Researcher: Which surface does the binder cover? The target is a cytoplasmic protein from Pseudomonadota, possibly a single domain of it, and the binder is a nanobody.

Target: MKTYRLNIWRHDRLLGHFDSGTPWAAEAVKDVAGRLGAADGYRLELLVATDERRVVESGPGGVRVLGIEPLFVKTSLDEHPRG

Starting nanobody: QVQLVESGGGLVQPGGSLRLSCVASGFTISDYDMNWFRQAPGKEREFVAGVEEAFSRIYYADSVKGRFTVSRDDAKNTVYLQMNSLKPEDTGVYYCKRPINSEYPALWGQGTQVTVSS

Modelled complex:
């Protein structure tokens, strides 16, 4: 299962991100990105998480797993394959 | 050390053409968005054209569509701006930019002057 994250800046200021982990996540990020263009000052960065990492706490009794969170890495989704 | 260096500006008559180059050092341009901006005297910098990495999109400001073309040469680590049918309104200092991302701040070149005048 893939979760996509679209990081969004405008005029070099971070606005936030859009995440999607649905079966349609690739289409969703393309649709959102298609409305946010560089000519209007937007800069977009696409990440994907297909793996996860453990969040752990070390202490006198050993290691405890506190949680599991997505491991986001940079990716791309070509609207038209580069040629 | 990372830097961007623009070249290819000059004086040209209306209707003429110029090709700007932006040579990158210290990083590989194909891994990043790369944009062209311009600044006329007394105005703010404005977006001209760019190549987006995440979705392989190319953007142009409305004022330059059909006249300007952005391209890359990965072997030379260079971004180009081909400017055709130049108008006096295209006069300004042209800057190459690597936009901000989650790892690095925005990086600007020092600019190259383009003057379109009779």
């Amino acid at each position: 299962m893939k979760t996509y994250r679209l990081n969004i800046w405008r005029h070099d200021r971070l606005l936030g991100h859009f995440d999607s982990g649905t079966p349609w996540a690739a289409e969703a990020v393309k649709d959102v990105a298609g409305r946010l263009g560089a000519a209007d000052g937007y800069r977009l960065e696409l990440l994907v998480a297909t793996d996860e990492r453990r969040v752990v706490e070390s202490g006198p009794g050993g290691v405890r797993v506190l949680g599991i969170e997505p491991l986001f890495v940079k990716t791309s989704l070509d609207e038209h394959p580069r040629g | 050390q990372v830097q961007l260096v623009e070249s290819g500006g000059g004086l040209v008559q209306p209707g003429g053409s110029l090709r700007l180059s932006c040579v990158a050092s210290g990083f590989t341009i194909s891994d990043y968005d790369m944009n062209w901006f311009r600044q006329a005297p007394g105005k703010e910098r404005e977006f001209v054209a760019g190549v987006e990495e995440a979705f392989s999109r190319i953007y142009y400001a409305d004022s330059v569509k059909g006249r300007f073309t952005v391209s890359r040469d990965d072997a030379k680590n260079t971004v180009y701006l081909q400017m055709n049918s130049l108008k006096p309104e295209d006069t300004g200092v042209y800057y190459c930019k690597r936009p901000i991302n989650s790892e690095y701040p925005a990086l600007w070149g020092q600019g190259t002057q383009v003057t379109v005048s009779s």

Modeller: It covers a helix and neighbouring strands and loops. The target offers nonpolar side chains there, including L6, V29, L46 and W9, alongside charged D12, R43 and E45 and a loop running from K74 to E79. Numbering is sequential along each chain, with no antibody scheme. All structures and binding effects here are computed, not measured.

Researcher: What does D33V do in the nanobody's CDR1?

Modeller: Computed binding goes down sharply. D33 forms a salt bridge with target R43, and with valine the nanobody has no reliable pose. That suggests the charge pair anchors the complex.

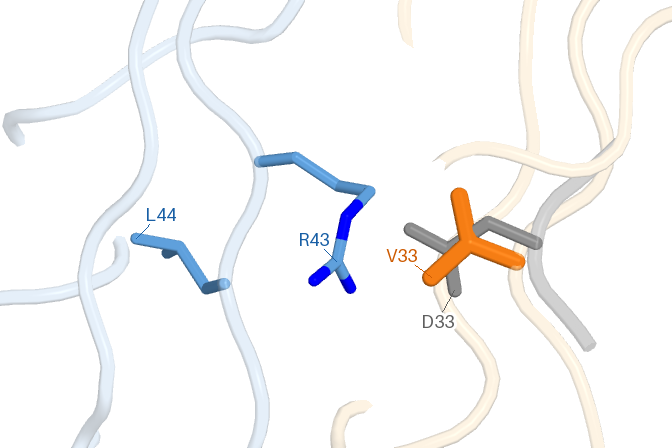
D33V beside target R43 and L44, with the old side chain gray, the new one orange and target residues blue. Each close-up shows one of several predicted models, with close polar atoms joined by dashes; only those that persist from model to model count as bonds in the text.

Researcher: And A54L+F55I in CDR2?

Modeller: This mutant is a poorer predicted binder. Leucine reaches target L44, L46 and L77 but loses alanine's backbone hydrogen bond to L77. F55 nestles among target L6, V29, K30, A33, L46 and L77, whereas isoleucine keeps only A33. Either substitution could be responsible.

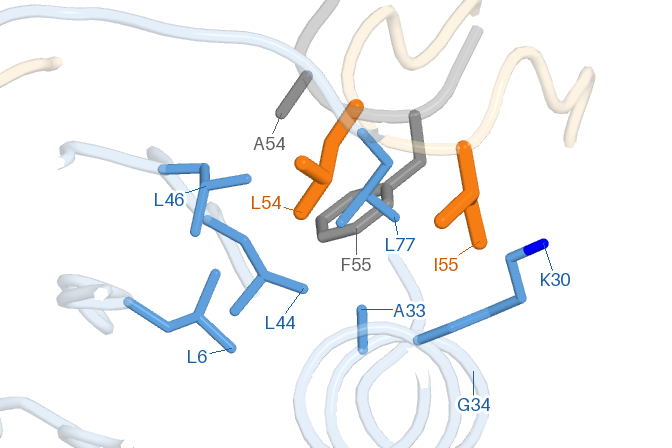
A54L+F55I with target L6, K30, A33, L44, L46 and L77.

Researcher: How about A54N+S102K?

Modeller: Predicted affinity is much lower, and no dependable pose emerges. In the starting design, A54 bonds to the backbone of target L77, while S102 in CDR3 holds target E45 through backbone and side-chain hydrogen bonds. Both sites change, so their effects cannot be separated.

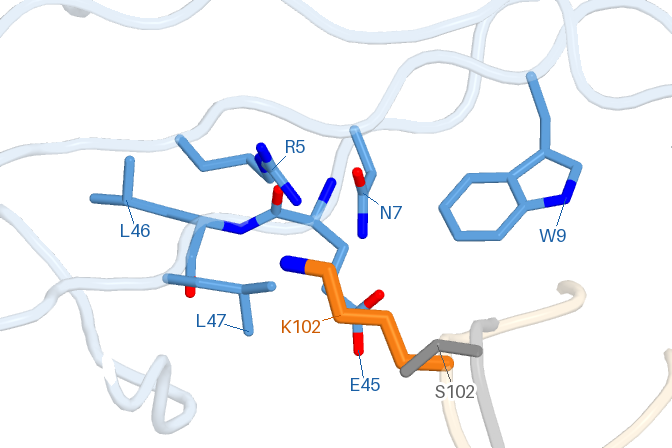
S102K laid onto the earlier design's pose, near target N7, W9 and E45.

Researcher: What happens with S56R?

Modeller: It is predicted to bind more tightly. Serine hydrogen-bonds to target D78. Arginine still lies against D78 but bonds to target S76 instead. Its reach and positive charge plausibly suit this acidic loop. This mutant becomes the current lead.

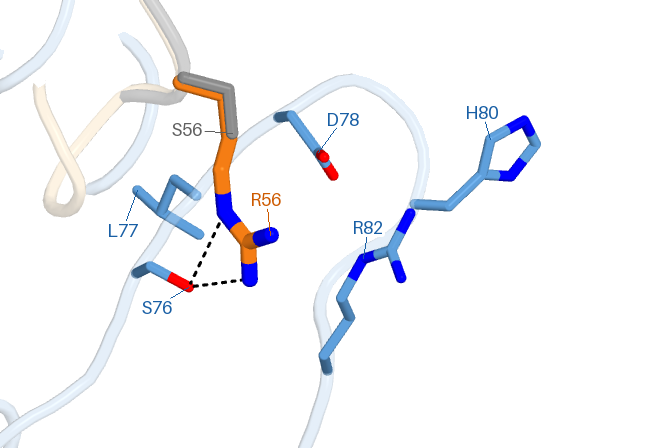
S56R beside target S76, L77 and D78.

Researcher: And I100V on that background?

Modeller: Computed binding is essentially unchanged. Isoleucine in CDR3 rests on target W9, and valine touches both W9 and D12. Either branched side chain seems adequate, and the current lead keeps isoleucine.

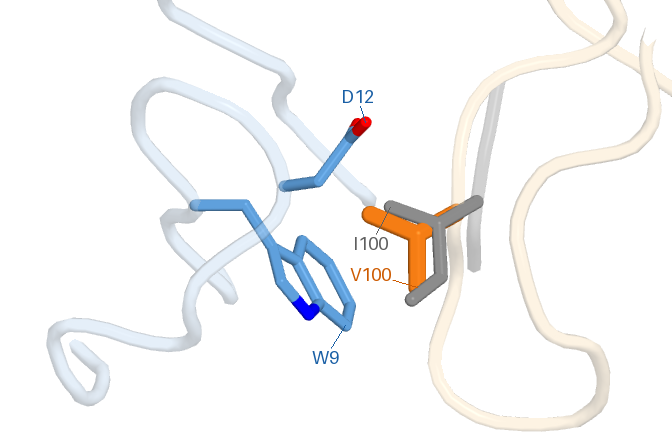
I100V with target W9 and D12.

Researcher: What about its neighbour, N101G?

Modeller: Computed binding goes up. Asparagine only grazes target W9 and E45, and glycine makes little contact itself. Nearby, though, nanobody S102 now packs against W9 and Y104 gains a hydrogen bond to target R43. Glycine may let CDR3 settle closer. N101G joins S56R in the current lead.

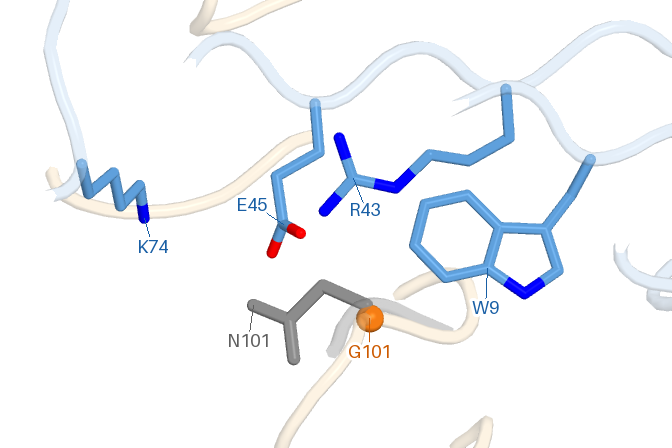
N101G near target W9, R43 and E45.

Researcher: How does P99A fare?

Modeller: It is a far poorer predicted binder. Alanine contacts target R43 just as proline does, but nanobody S102 loses its backbone bond to target E45, and Y104 its bond to R43. Proline's ring probably holds the loop in shape for those neighbours.

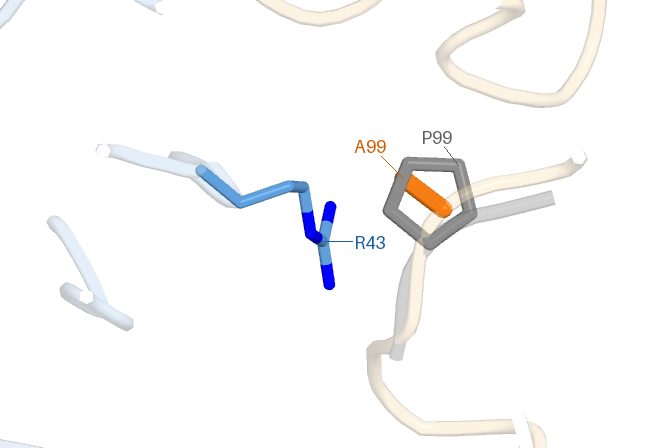
P99A against target R43.

Researcher: What does I100V do now that glycine is next door?

Modeller: Predicted affinity stays about level. Both residues touch target W9 and make a backbone hydrogen bond to target R43. Valine's added contact with D12 brings no evident benefit, so the current lead stands.

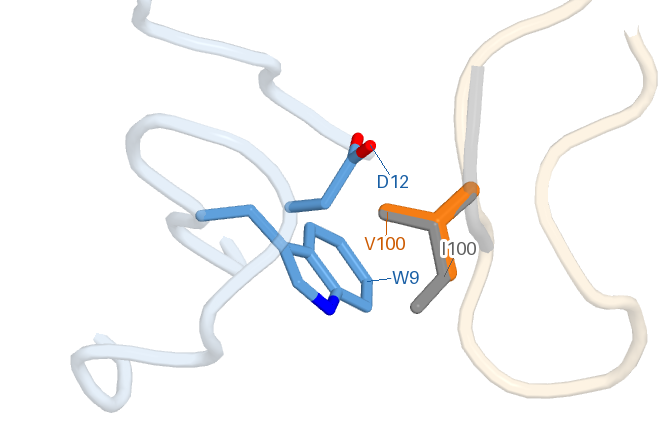
I100V beside target W9 and D12.

Researcher: And R57K in CDR2?

Modeller: The mutant is predicted to bind much more weakly. Arginine hydrogen-bonds to the backbone of target A33 and L36 and lies against A33 and E79. Lysine merely brushes G34 and E79. Charge alone is apparently insufficient, since the broad guanidinium group can engage several backbone carbonyls at once.

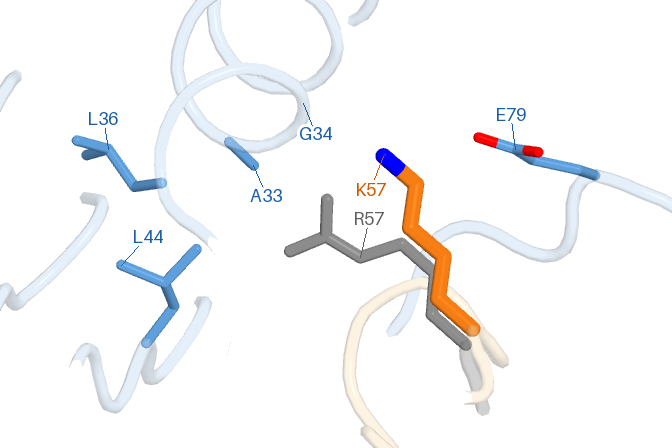
R57K with target A33, G34, L36 and E79.

Researcher: What about E52N+R57S?

Modeller: Computed binding falls a long way. Position 52 hardly reaches target L44 with either residue. Serine at 57 has no stable contact, and nanobody Y59 slips off target G37, although A54 gains contact with target L46. Losing arginine fits the R57K result, but E52N may contribute.

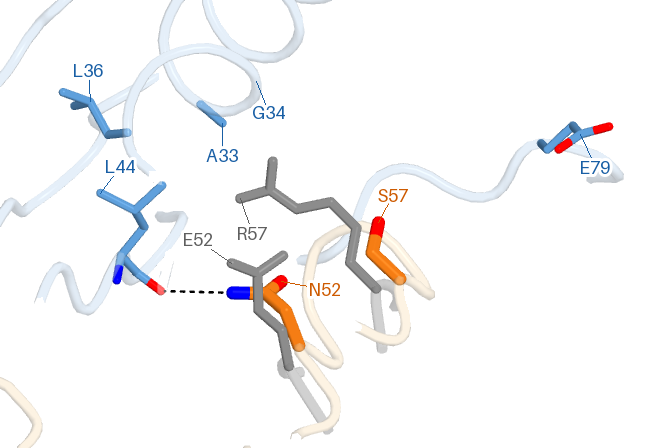
E52N+R57S near target A33, L36, L44 and E79.

Researcher: What does Y32D do in CDR1?

Modeller: It makes little difference to predicted affinity. Tyrosine only skims target K74, whereas aspartate forms salt bridges with both R43 and K74. Meanwhile nanobody S102 loses its backbone bond to target E45, which may offset them. The current lead keeps tyrosine.

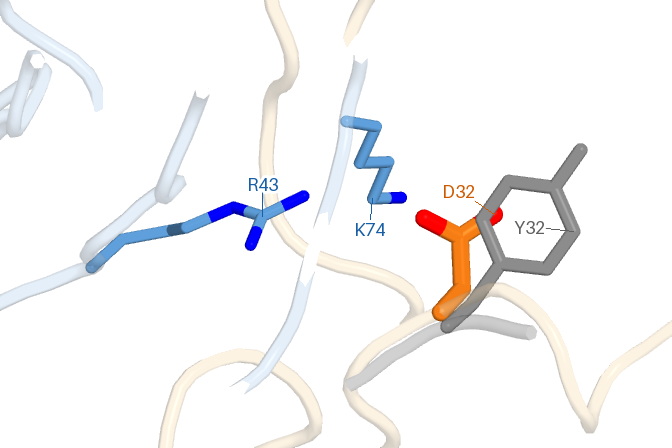
Y32D with target R43 and K74.

Researcher: And A54D?

Modeller: Predicted affinity is far lower. Alanine's backbone pairs with that of target L77, but with aspartate no convincing pose is found. A carboxylate is probably costly to bury so close to the target's leucines.

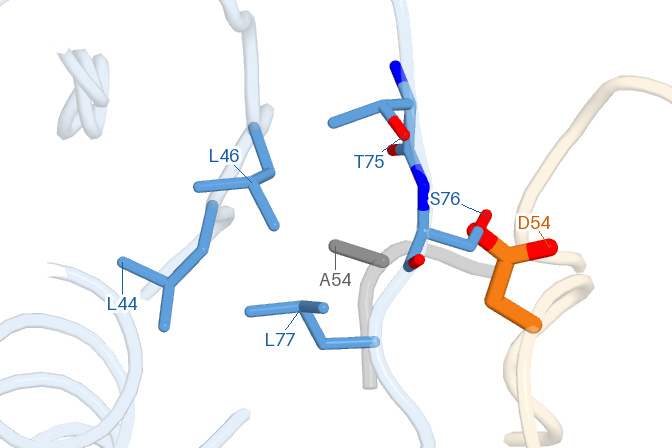
A54D laid onto the earlier design's pose, near target L44, L46 and L77.

Researcher: How does G101V compare with the current lead?

Modeller: It is predicted to bind more weakly. Valine has only marginal contact with target W9 and R43, while nanobody S102 loses its backbone bond to target E45 and Y104 lets go of R43. With asparagine also trailing glycine, this position seems to need flexibility or minimal bulk.

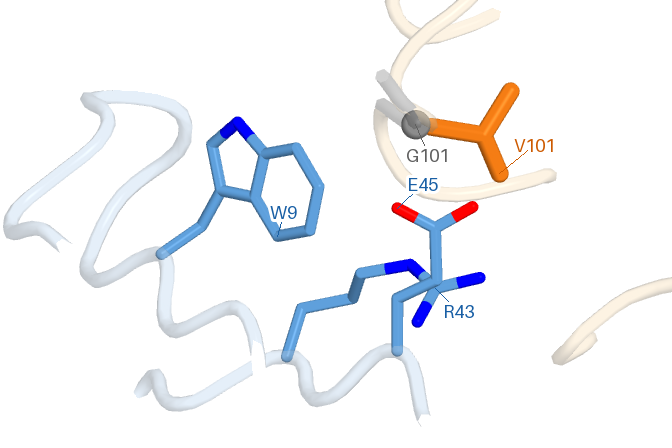
G101V near target W9, R43 and E45.

Researcher: What comes of Y59F+I100V?

Modeller: This mutant is a better predicted binder. Phenylalanine in CDR2 covers target G37 and A38 as tyrosine does, and valine again adds D12 to its W9 contact. I100V alone is neutral, but Y59F never appears alone, and the contacts do not explain the gain. Both enter the current lead.

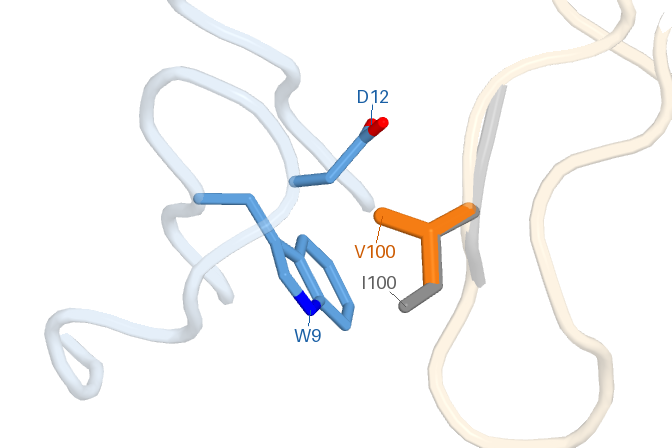
The I100V substitution of Y59F+I100V, with target W9 and D12.

Researcher: And A54V+P99L?

Modeller: Computed binding goes down. Valine touches target L46 but lacks the backbone bond to L77, while leucine stays on target R43. Nanobody S102 gains a bond to target N7. However, D31 loses its bond to target K74, and F55 loses both its L46 contact and its backbone bond to E79. Neither substitution can be singled out.

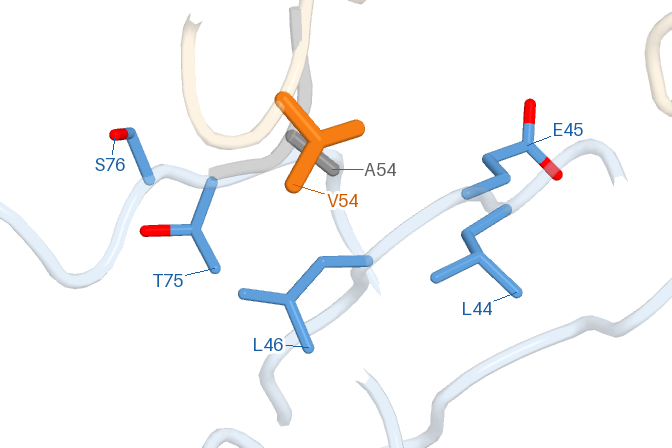
The A54V substitution of A54V+P99L, near target L44, L46 and S76.

Researcher: What about P99Y?

Modeller: Predicted affinity is lower. Tyrosine reaches target D12 as well as R43, but nanobody V100 comes away from target W9 and D12, and S102 loses its backbone bond to E45. As with alanine, replacing proline seems to unsettle the loop.

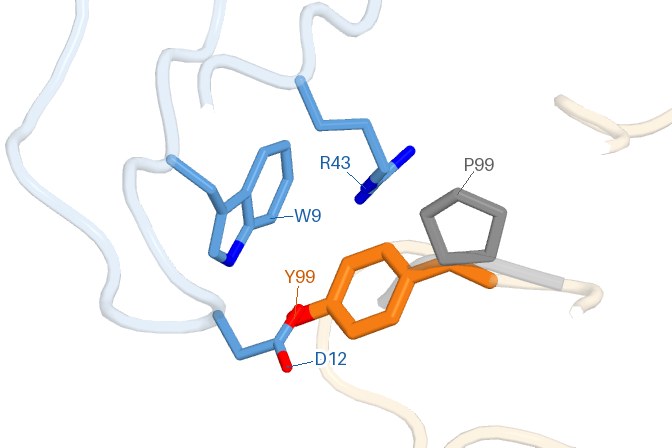
P99Y with target W9, D12 and R43.

Researcher: How does F55Y turn out?

Modeller: It is a poorer predicted binder. Tyrosine keeps target K30, A33 and L46 but loses L6, V29, L77 and the backbone bond to E79. Nanobody R56 and R57 also shed contacts. The hydroxyl probably fits badly in this largely nonpolar pocket, shifting CDR2.

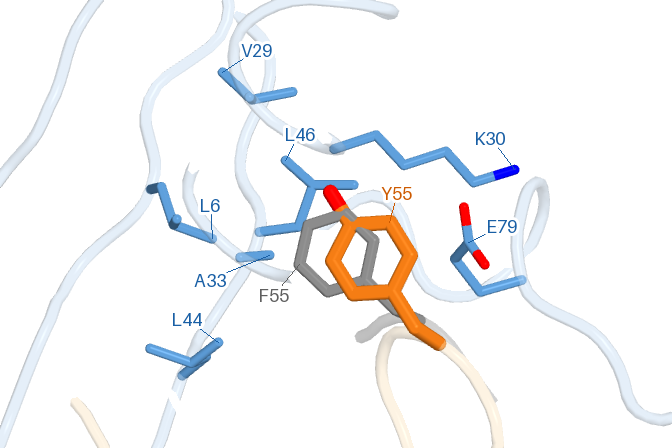
F55Y among target L6, V29, K30, A33, L46 and E79.

Researcher: And A54V+S102K?

Modeller: The pair is predicted to bind more weakly. Valine contacts target L44 and L46 without the L77 backbone bond. Lysine, despite its complementary charge, gives up serine's bonds to target E45. Nanobody E53 gains a salt bridge to target K74, but D31 loses its bond there, and F55 leaves target V29 and K30. Both substitutions may contribute.

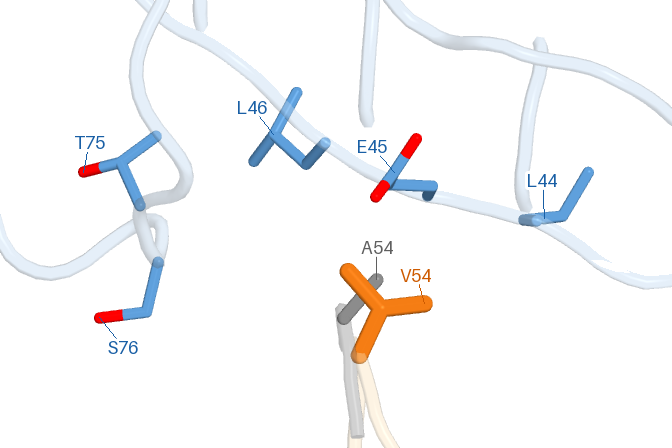
The A54V substitution of A54V+S102K, near target L44, E45 and L46.

Researcher: What does S102T do?

Modeller: Computed binding holds roughly steady. Threonine keeps a hydrogen bond to target E45 and adds one to N7, but lacks serine's backbone bond and W9 contact. The exchange looks even, and serine stays.

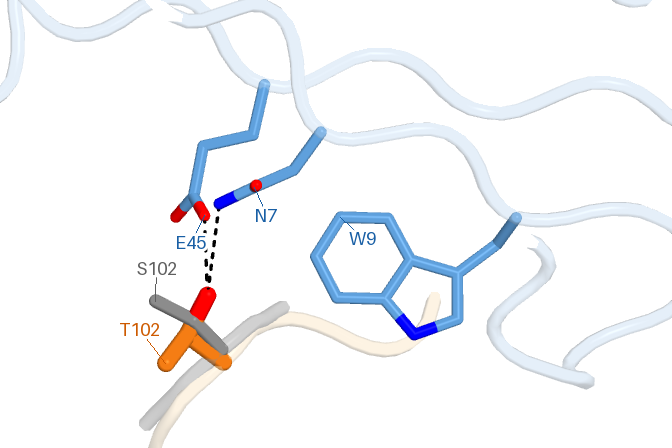
S102T with target N7, W9 and E45.

Researcher: Which design comes out best overall?

Modeller: The one carrying S56R+Y59F+I100V+N101G. Its predicted affinity is much higher than that of the starting nanobody, and its interface is modelled with confidence.

Final nanobody: QVQLVESGGGLVQPGGSLRLSCVASGFTISDYDMNWFRQAPGKEREFVAGVEEAFRRIFYADSVKGRFTVSRDDAKNTVYLQMNSLKPEDTGVYYCKRPVGSEYPALWGQGTQVTVSS

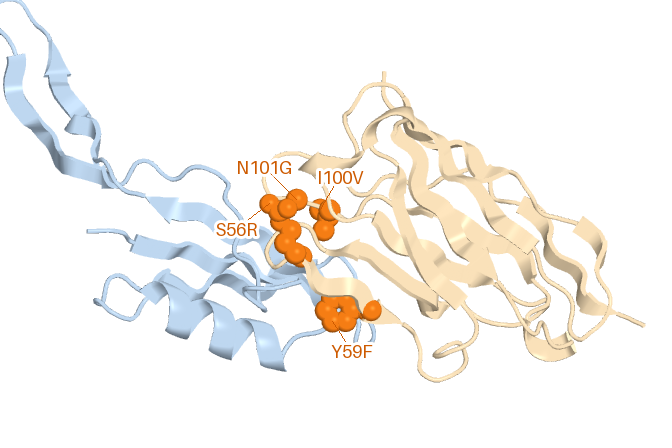
The whole final complex, with the target pale blue, the nanobody pale orange and the side chains that differ from the start as orange spheres.

Researcher: So what does this target want from a binder?

Modeller: In CDR2, the predictions favor alanine at 54, bonded to the backbone of target L77, and phenylalanine at 55, filling the pocket around L6, V29 and L46. They favor arginine at 56 for the target's S76 and D78, and at 57 for the backbone of A33 and L36. An aromatic ring at 59 covers target G37 and A38.

Around target R43 and E45, they favor aspartate at nanobody position 33, proline at 99 and glycine at 101. Isoleucine or valine suits 100, against target W9, and serine or threonine suits 102, bonded to E45.

They argue against removing the charge at 33, an acid at 54, a ring hydroxyl at 55, lysine at 57, or replacing P99 or G101. Larger residues at 54 and lysine at 102 also look unfavorable, though that evidence comes from paired substitutions. An added contact is of little predicted value when it costs the neighbours their hydrogen bonds.